Mutating a minibinder against ribose-5-phosphate isomerase A

The target was ribose-5-phosphate isomerase A from Stenotrophomonas maltophilia.

Target sequence: MSEAKRLAAEKAIEYVEDGMIVGVGTGSTVAYFIDALARIQHRIKGAVSSSEQSTARLKQHGIEVIELNHSGNLSLYVDGADECDANKCLIKGGGAALTREKIIAEASERFICIIDPSKQVPVLGRFPLPVEVIPMARSLVARQIRDMTGGQPTWREGVVTDNGNQILDIHNLQITDPEKLERELNQLPGVVCVGLFARRRADVVIVGGEPPVVL

Starting binder: SREEYLEWWLKVIEEYVKEFPELKEFYERYKKAFEEYKRTGSEETYQKLLKLIYKAREFMSNEDEETLKNLYK

Predicted structure:
Amino acid sequence: MSEAKRLAAEKAIEYVEDGMIVGVGTGSTVAYFIDALARIQHRIKGAVSSSEQSTARLKQHGIEVIELNHSGNLSLYVDGADECDANKCLIKGGGAALTREKIIAEASERFICIIDPSKQVPVLGRFPLPVEVIPMARSLVARQIRDMTGGQPTWREGVVTDNGNQILDIHNLQITDPEKLERELNQLPGVVCVGLFARRRADVVIVGGEPPVVL
Amino acid sequence: SREEYLEWWLKVIEEYVKEFPELKEFYERYKKAFEEYKRTGSEETYQKLLKLIYKAREFMSNEDEETLKNLYK
Repeated sequence: MSEAKRLAAEKAIEYVEDGMIVGVGTGSTVAYFIDALARIQHRIKGAVSSSEQSTARLKQHGIEVIELNHSGNLSLYVDGADECDANKCLIKGGGAALTREKIIAEASERFICIIDPSKQVPVLGRFPLPVEVIPMARSLVARQIRDMTGGQPTWREGVVTDNGNQILDIHNLQITDPEKLERELNQLPGVVCVGLFARRRADVVIVGGEPPVVL
Repeated sequence: SREEYLEWWLKVIEEYVKEFPELKEFYERYKKAFEEYKRTGSEETYQKLLKLIYKAREFMSNEDEETLKNLYK
């Protein structure tokens, strides 16, 4: 699993072009990407980070961290996923960074998803679907999602997102129409962000292996 | 079904132990709770297993010392 993550990340380096500001995601697969990016840091202007963890790793290598409000739109965003289906729709947010990750993905021309093979699924939803909510709405949103989906919402106790919000994890789903579900959940009052990336999905998926597979 | 979902996570955690032997005790805790769920079907044991799944996914996303320690908290 770790070797596949590293190989996917190293393959993603081929998409980096001179002068880019690169959006970088969060998690262990992205950590390998940041390490690889550091070896070519002279070719890039800097990076836009999705999390404090990624910011710290970028700074450790001396890579300039640029605020999205100051960068303009990005050419490239590289991030992992918790699940990926055949249509390149994703579940993300296991690390509670989903809102900022989706914002960066929206600002980017190209979204490269780097995964190991265990993240490929025929149907999204075995991995619990994260939903970021305004705290006062947590119980209301949980009940609505249960009624709408038949899934089992669980409050991610002890977690406060970078935006000051809470996370519901929706267990035991079978998501046959991810774009529809993303839209329907995202419009509920109190929902900040849904961990489905279907409206803005990956453009390229790199599955780690020997050799990496580009989809 | 609930049981199929919990069993799938048991297998996912088991595979992760191969790379991260430090998870062996956590895996055994999950397995014990899953056997109790299979015997009783109780909502209490189901909710306990869902919380353990969250801890497992947190570690899998970060693979760091902090989230490893949280598994055993």

All structures and outcomes here were computed, and none was measured in an experiment.

1. Introducing Tyr54→Gln/Arg57→Met into the binder's third helix greatly increased its predicted affinity. Tyr54 had rested against target Arg156, whereas Gln54 hydrogen-bonded to the target's Thr154 and Asp169 side chains and Thr154 and Trp155 backbone. Met57 gave up arginine's salt bridge to target Asp169 and its bond to the Pro128 backbone, but still packed against Phe127 and Pro128 and no longer put a positive charge beside Arg156. Better hydrogen bonding and less repulsion may both have helped. This mutant became the current lead.

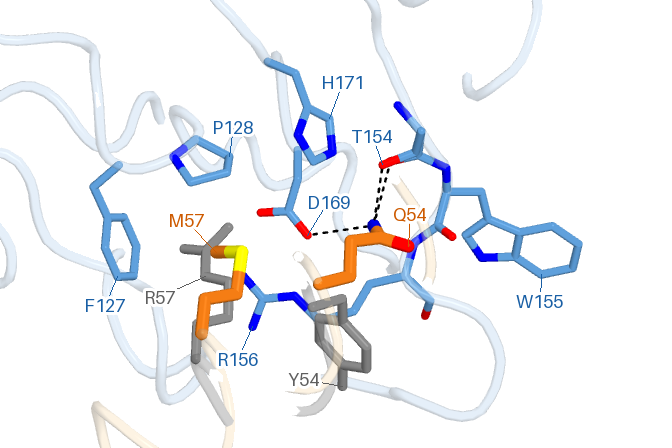
Tyr54→Gln/Arg57→Met near target Phe127, Thr154, Arg156 and Asp169, with old side chains gray, new ones orange and target residues blue. Only one of the repeated predictions is pictured each time, with dashes for its possible hydrogen bonds; the discussion ignores those that don't recur across predictions.

2. According to the prediction, the Gln54→Ser/Glu58→Met mutant bound about as well as the current lead. The shorter Ser54 kept only the hydrogen bond to target Asp169, while Met58 stayed against target Arg156 and also reached Gly95. The added packing may have offset the lost bonds. Neither mutation was kept.

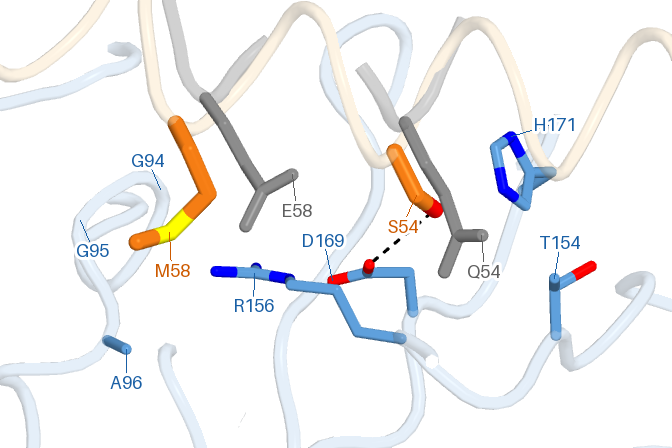
Gln54→Ser/Glu58→Met with target Gly95, Thr154, Arg156 and Asp169.

3. For Glu58→Met/Ser61→Asp, the computed verdict was a roughly equivalent binder. Met58 lay against target Arg156, as glutamate had. Asp61 kept the backbone hydrogen bond with target Ser28 and gained one to the Gly95 backbone, but replaced serine's bond to target Asp82 with a close approach of like charges. The gains and costs plausibly cancelled, and the current lead stayed.

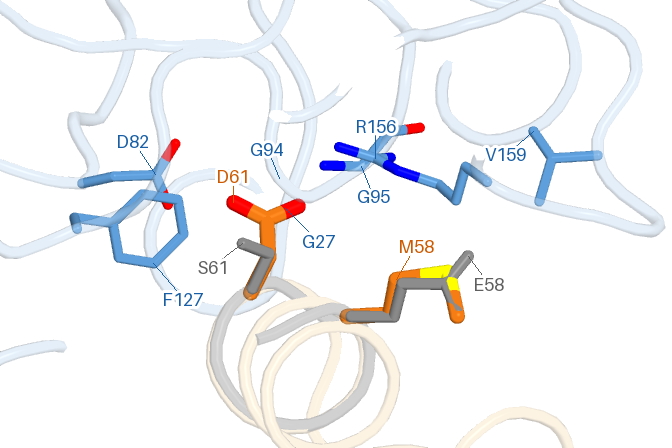
Glu58→Met/Ser61→Asp beside target Asp82, Gly94, Gly95 and Arg156.

4. In the Met57→Gln/Ser61→Asp mutant, the modelled interaction was greatly weakened. No reliable bound structure emerged, so the new contacts are unknown. Since Asp61 had been tolerated in mutant 3, suspicion falls on putting a polar amide where Met57 had covered target Phe127 and Pro128, although that mutation was not tested alone. The pair was dropped.

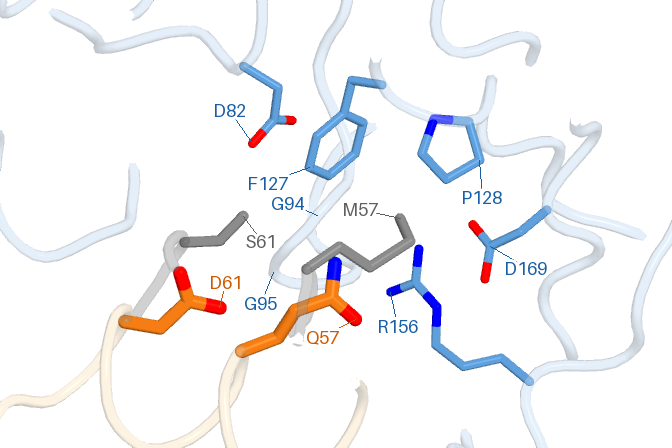
Met57→Gln/Ser61→Asp with target Asp82, Phe127, Pro128 and Asp169.

5. Predicted binding after Trp9→Met/Glu63→Tyr was much weaker, and the binder could not be placed with confidence. In the current lead, which was retained, Trp9 of the first helix packed against target Phe127 and Pro128 and hydrogen-bonded to the Arg126 backbone. The binder's loop residue Glu63 formed a salt bridge with target Lys5. Methionine lacks the indole ring and its NH, and tyrosine lacks the charge, so either loss could have mattered.

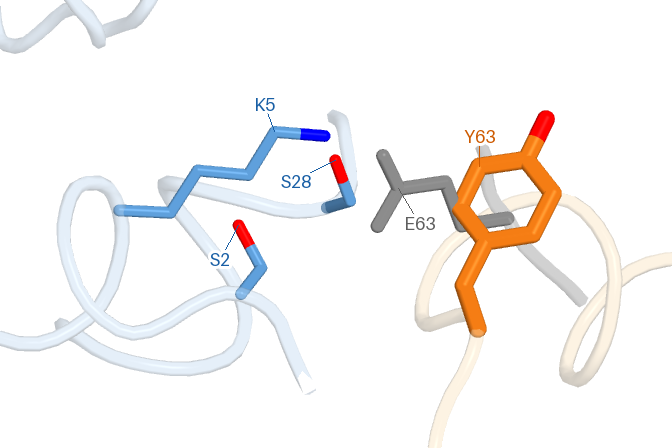
Glu63→Tyr with target Ser2, Lys5 and Ser28.

6. With Gln54→His/Ser61→Lys, computed binding went down sharply. His54 hydrogen-bonded to target Arg156 and Asp169 but lost glutamine's bonds to Thr154 and Trp155. Lys61 traded the bond to target Asp82 for one to the Thr26 backbone, and brought its positive charge near target Lys92. The binder's Trp9 also lost its hydrogen bond to the target. Repulsion and lost bonds probably outweighed the new contacts, and the mutant was discarded.

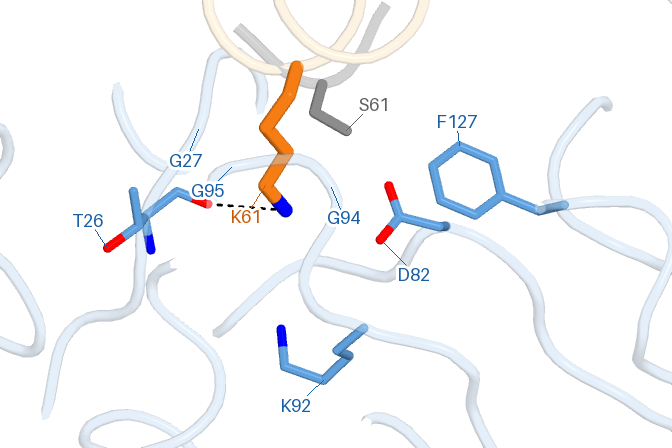
Ser61→Lys among target Thr26, Gly27, Asp82 and Lys92.

7. Introducing Gln47→Met/Gln54→Tyr decreased the predicted affinity. Gln47 had only grazed target Thr154, and Met47 settled against Gln152. Tyr54 bonded to the backbone of target Trp155 and Glu157 but no longer to Thr154 or Asp169, and the salt bridge from binder Lys51 to target Glu157 disappeared. The ring seemed a poor substitute for an amide that both donates and accepts hydrogen bonds. The current lead stood.

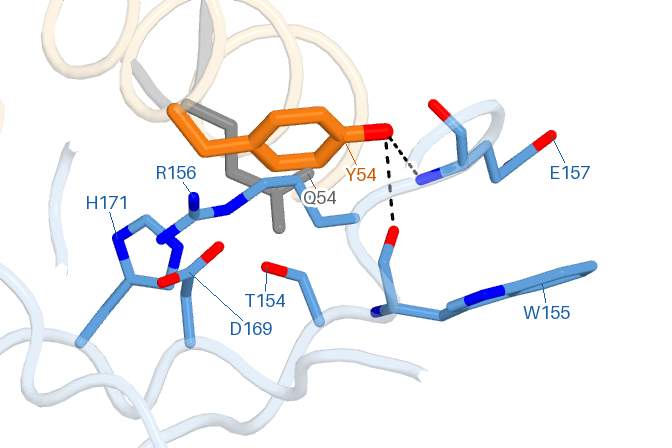
Gln54→Tyr beside target Thr154, Trp155, Glu157 and Asp169.

8. The Leu50→Asn/Gln54→Leu mutant was predicted to bind far worse than the current lead. Leu50 had nestled against target Thr154 and His171, whereas Asn50 made only glancing contact. Leu54, whose side chain cannot hydrogen-bond, simply leaned on target Arg156. The whole binder shifted, and its Tyr5 and Trp9 lost their bonds to target His171 and Arg126, respectively. This suggested that the nonpolar and polar roles at 50 and 54 could not be exchanged, and the pair was not kept.

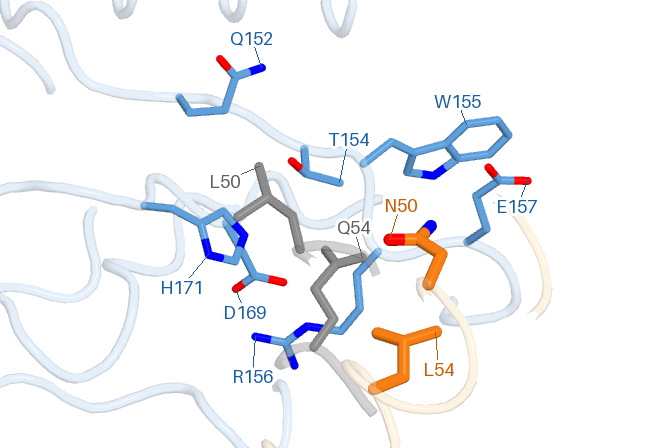
Leu50→Asn/Gln54→Leu with target Thr154, Arg156, Asp169 and His171.

9. For Leu50→Ser/Glu63→Asp, the predicted verdict was a severely impaired binder. There was no trustworthy complex to inspect. Serine would offer little of leucine's packing against target Thr154 and His171, and the shorter aspartate might reach target Lys5 less easily. The first explanation agrees with mutant 8, though neither was isolated. The current lead was unchanged.

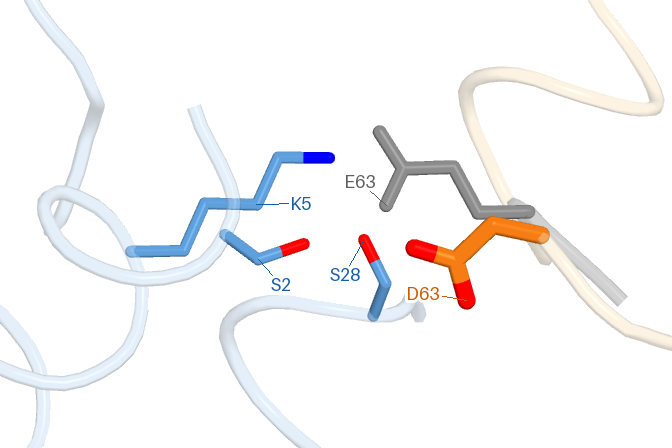
Glu63→Asp with target Ser2, Lys5 and Ser28.

10. In the Tyr16→Phe/Met60→Glu mutant, the computed interaction was essentially preserved. Phe16 lay against target Met1 as tyrosine had, suggesting that the hydroxyl mattered little. Met60 had hardly engaged the target, while Glu60 formed salt bridges with target Lys5 and Lys119. It also sat near target Asp82 and Asp116, so repulsion in this mixed-charge patch may have cancelled the gain. Binder Tyr46 lost its hold on target Gln152 as well. Neither mutation was carried forward.

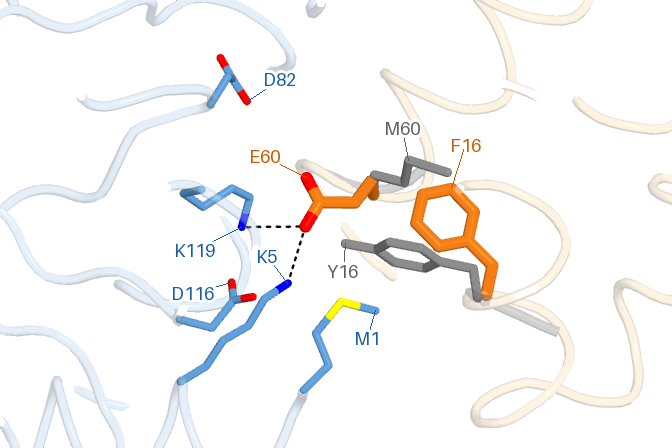
Tyr16→Phe/Met60→Glu with target Met1, Lys5, Asp82, Asp116 and Lys119.

11. Modelled binding after Gln54→Tyr/Glu58→Gln was much weaker. Tyr54 lay on target Arg156 and bonded to the Glu157 backbone, giving up the network with Thr154, Trp155 and Asp169. Gln58 left target Arg156 and only brushed Val159. As in mutant 7, binder Lys51 lost its salt bridge, which hints that the ring disturbed neighboring contacts too. The mutant was set aside.

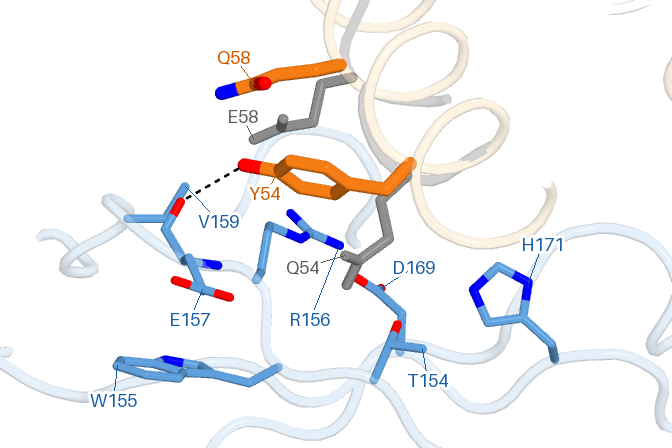
Gln54→Tyr/Glu58→Gln near target Arg156, Glu157, Val159 and Asp169.

12. With Tyr46→Asn/Gln54→Phe, predicted binding fell steeply. Asn46 kept a hydrogen bond to target Gln152 but lost the ring's packing there. Phe54 touched target Arg156 and Val159 without replacing any of glutamine's hydrogen bonds, and the binder's Lys51 salt bridge and Trp9 hydrogen bond also vanished. Losses at both sites may have contributed, and the current lead remained.

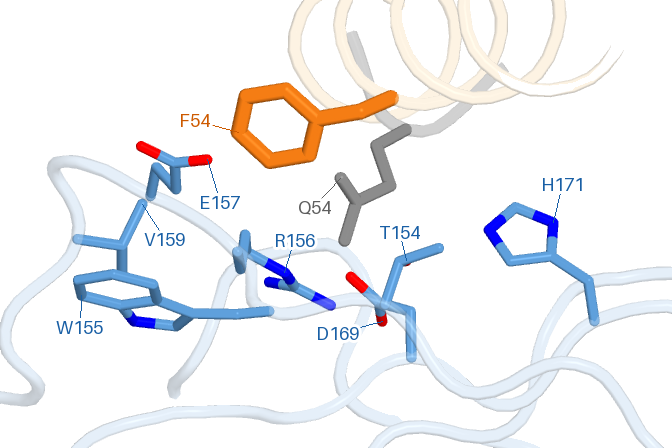
Gln54→Phe beside target Thr154, Arg156, Val159 and Asp169.

13. Introducing Gln54→Ser/Asn62→Leu increased the predicted affinity. Ser54 let go of target Thr154 and Trp155 but hydrogen-bonded to Asp169 and His171. At the end of the binder's third helix, Leu62 exchanged asparagine's bond to target Gln53 for packing against Gly95, where the absence of a side chain can let a nonpolar group approach the backbone. Ser54 had brought no net gain in mutant 2, making Leu62 the likelier contributor, though this was not tested separately. This mutant became the current lead.

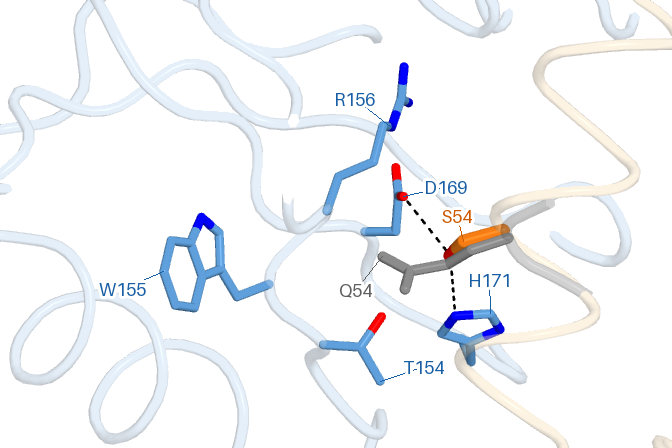
Gln54→Ser with target Thr154, Trp155, Asp169 and His171.

14. According to the prediction, the Ser54→Gln/Glu58→Arg mutant bound slightly better than the current lead. Gln54 gave up serine's bond to target His171 and recovered those to Thr154 and Trp155, while keeping Asp169. Arg58 packed against target Val159 as well as Arg156. Charge alone would argue against neighboring arginines, so any benefit at 58 may have come from the long side chain's packing. Both mutations joined Leu62 in the current lead.

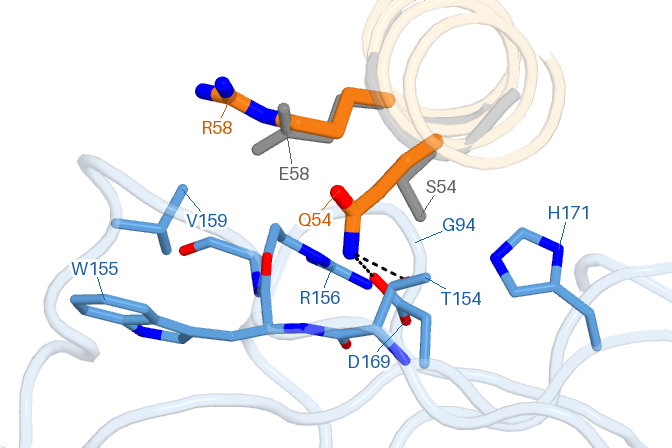
Ser54→Gln/Glu58→Arg near target Thr154, Arg156, Val159 and Asp169.

15. For Ile53→His/Ser61→Gln, the computed verdict was a much poorer binder. His53 kept isoleucine's contact with target His171 but lost Pro128. Gln61, like lysine in mutant 6, reached the target's Thr26 backbone and abandoned Asp82. Binder Trp9 also lost its contacts with target Arg126 and Phe127. A loosened hydrophobic patch, an overlong residue at 61, or both could account for the drop, and neither mutation was kept.

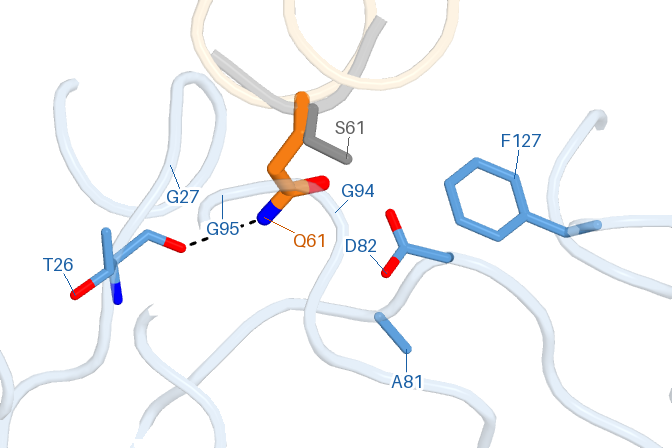
Ser61→Gln among target Thr26, Gly27, Asp82 and Gly94.

16. Predicted binding after Leu50→His/Met57→Ile was weaker. His50 retained the packing against target Thr154 and His171, reached Gln152 and bonded to Thr154, while binder Gln54 lost its own bond to that side chain. Ile57 touched only target Phe127, whereas methionine had also reached Pro128 and Asp169. The shorter, branched side chain may have filled this site less well, though His50 could share the blame. The current lead was retained.

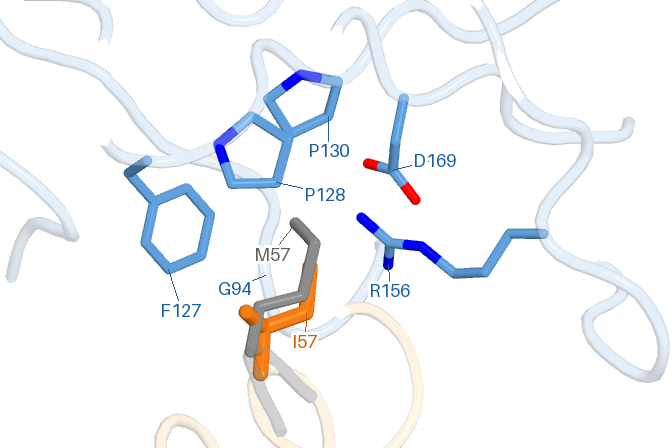
Met57→Ile with target Phe127, Pro128 and Asp169.

17. With Gln54→Val/Asp64→Gln, modelled binding went down. Val54 still packed against target Arg156 and Asp169 but made none of glutamine's hydrogen bonds. In the binder's loop, Gln64 bonded to target Gln53 just as aspartate had, so the contacts point toward position 54 as the likelier cause. The pair was not adopted.

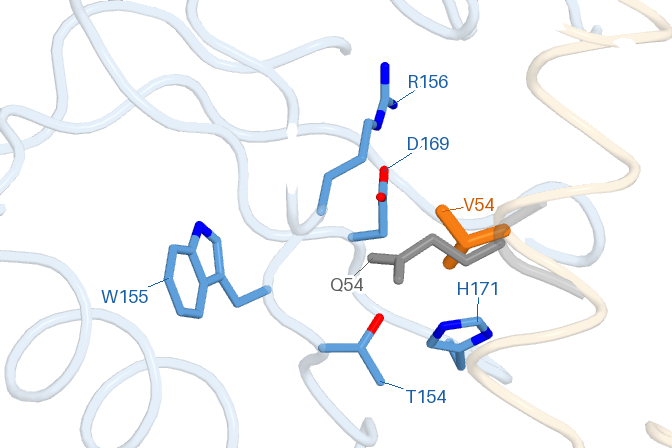
Gln54→Val beside target Thr154, Trp155, Arg156 and Asp169.

The best design overall was mutant 14, which differed from the start by Tyr54→Gln/Arg57→Met/Glu58→Arg/Asn62→Leu. Its interface was modelled with confidence, and it was predicted to bind far better than the starting binder.

Final sequence: SREEYLEWWLKVIEEYVKEFPELKEFYERYKKAFEEYKRTGSEETYQKLLKLIQKAMRFMSLEDEETLKNLYK

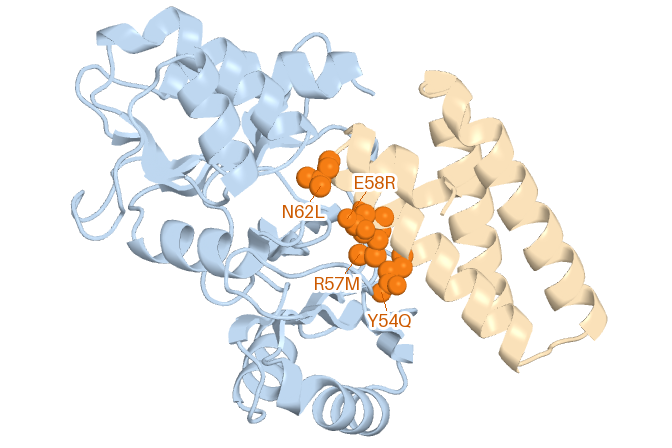
The final complex, with the target pale blue, the binder pale orange and the side chains that differ from the start as orange spheres.

The predictions favored an interface built mainly on the binder's third helix, although paired mutations make each preference an inference. Position 54 suited a modest-sized polar residue: glutamine bonding to target Thr154, Trp155 and Asp169, or serine as a close alternative. Around it, they favored nonpolar Leu50, Ile53 and Met57 over target Thr154, His171, Pro128 and Phe127. Further along, the best design had a long Arg58 against target Arg156 and Val159, a small Ser61 by target Ser28 and Asp82, and Leu62 on target Gly95. It also retained binder Trp9 on the hydrophobic patch, and the salt bridges from binder Lys51 and Glu63 to target Glu157 and Lys5.

The predictions disfavored designs with rings or purely nonpolar side chains at binder position 54, polar replacements at 50, 53 or 57, isoleucine at 57, long side chains at 61, or replacements of Trp9 or Glu63. New salt bridges at 60 brought no net predicted gain, so check the like charges nearby before adding a charged residue.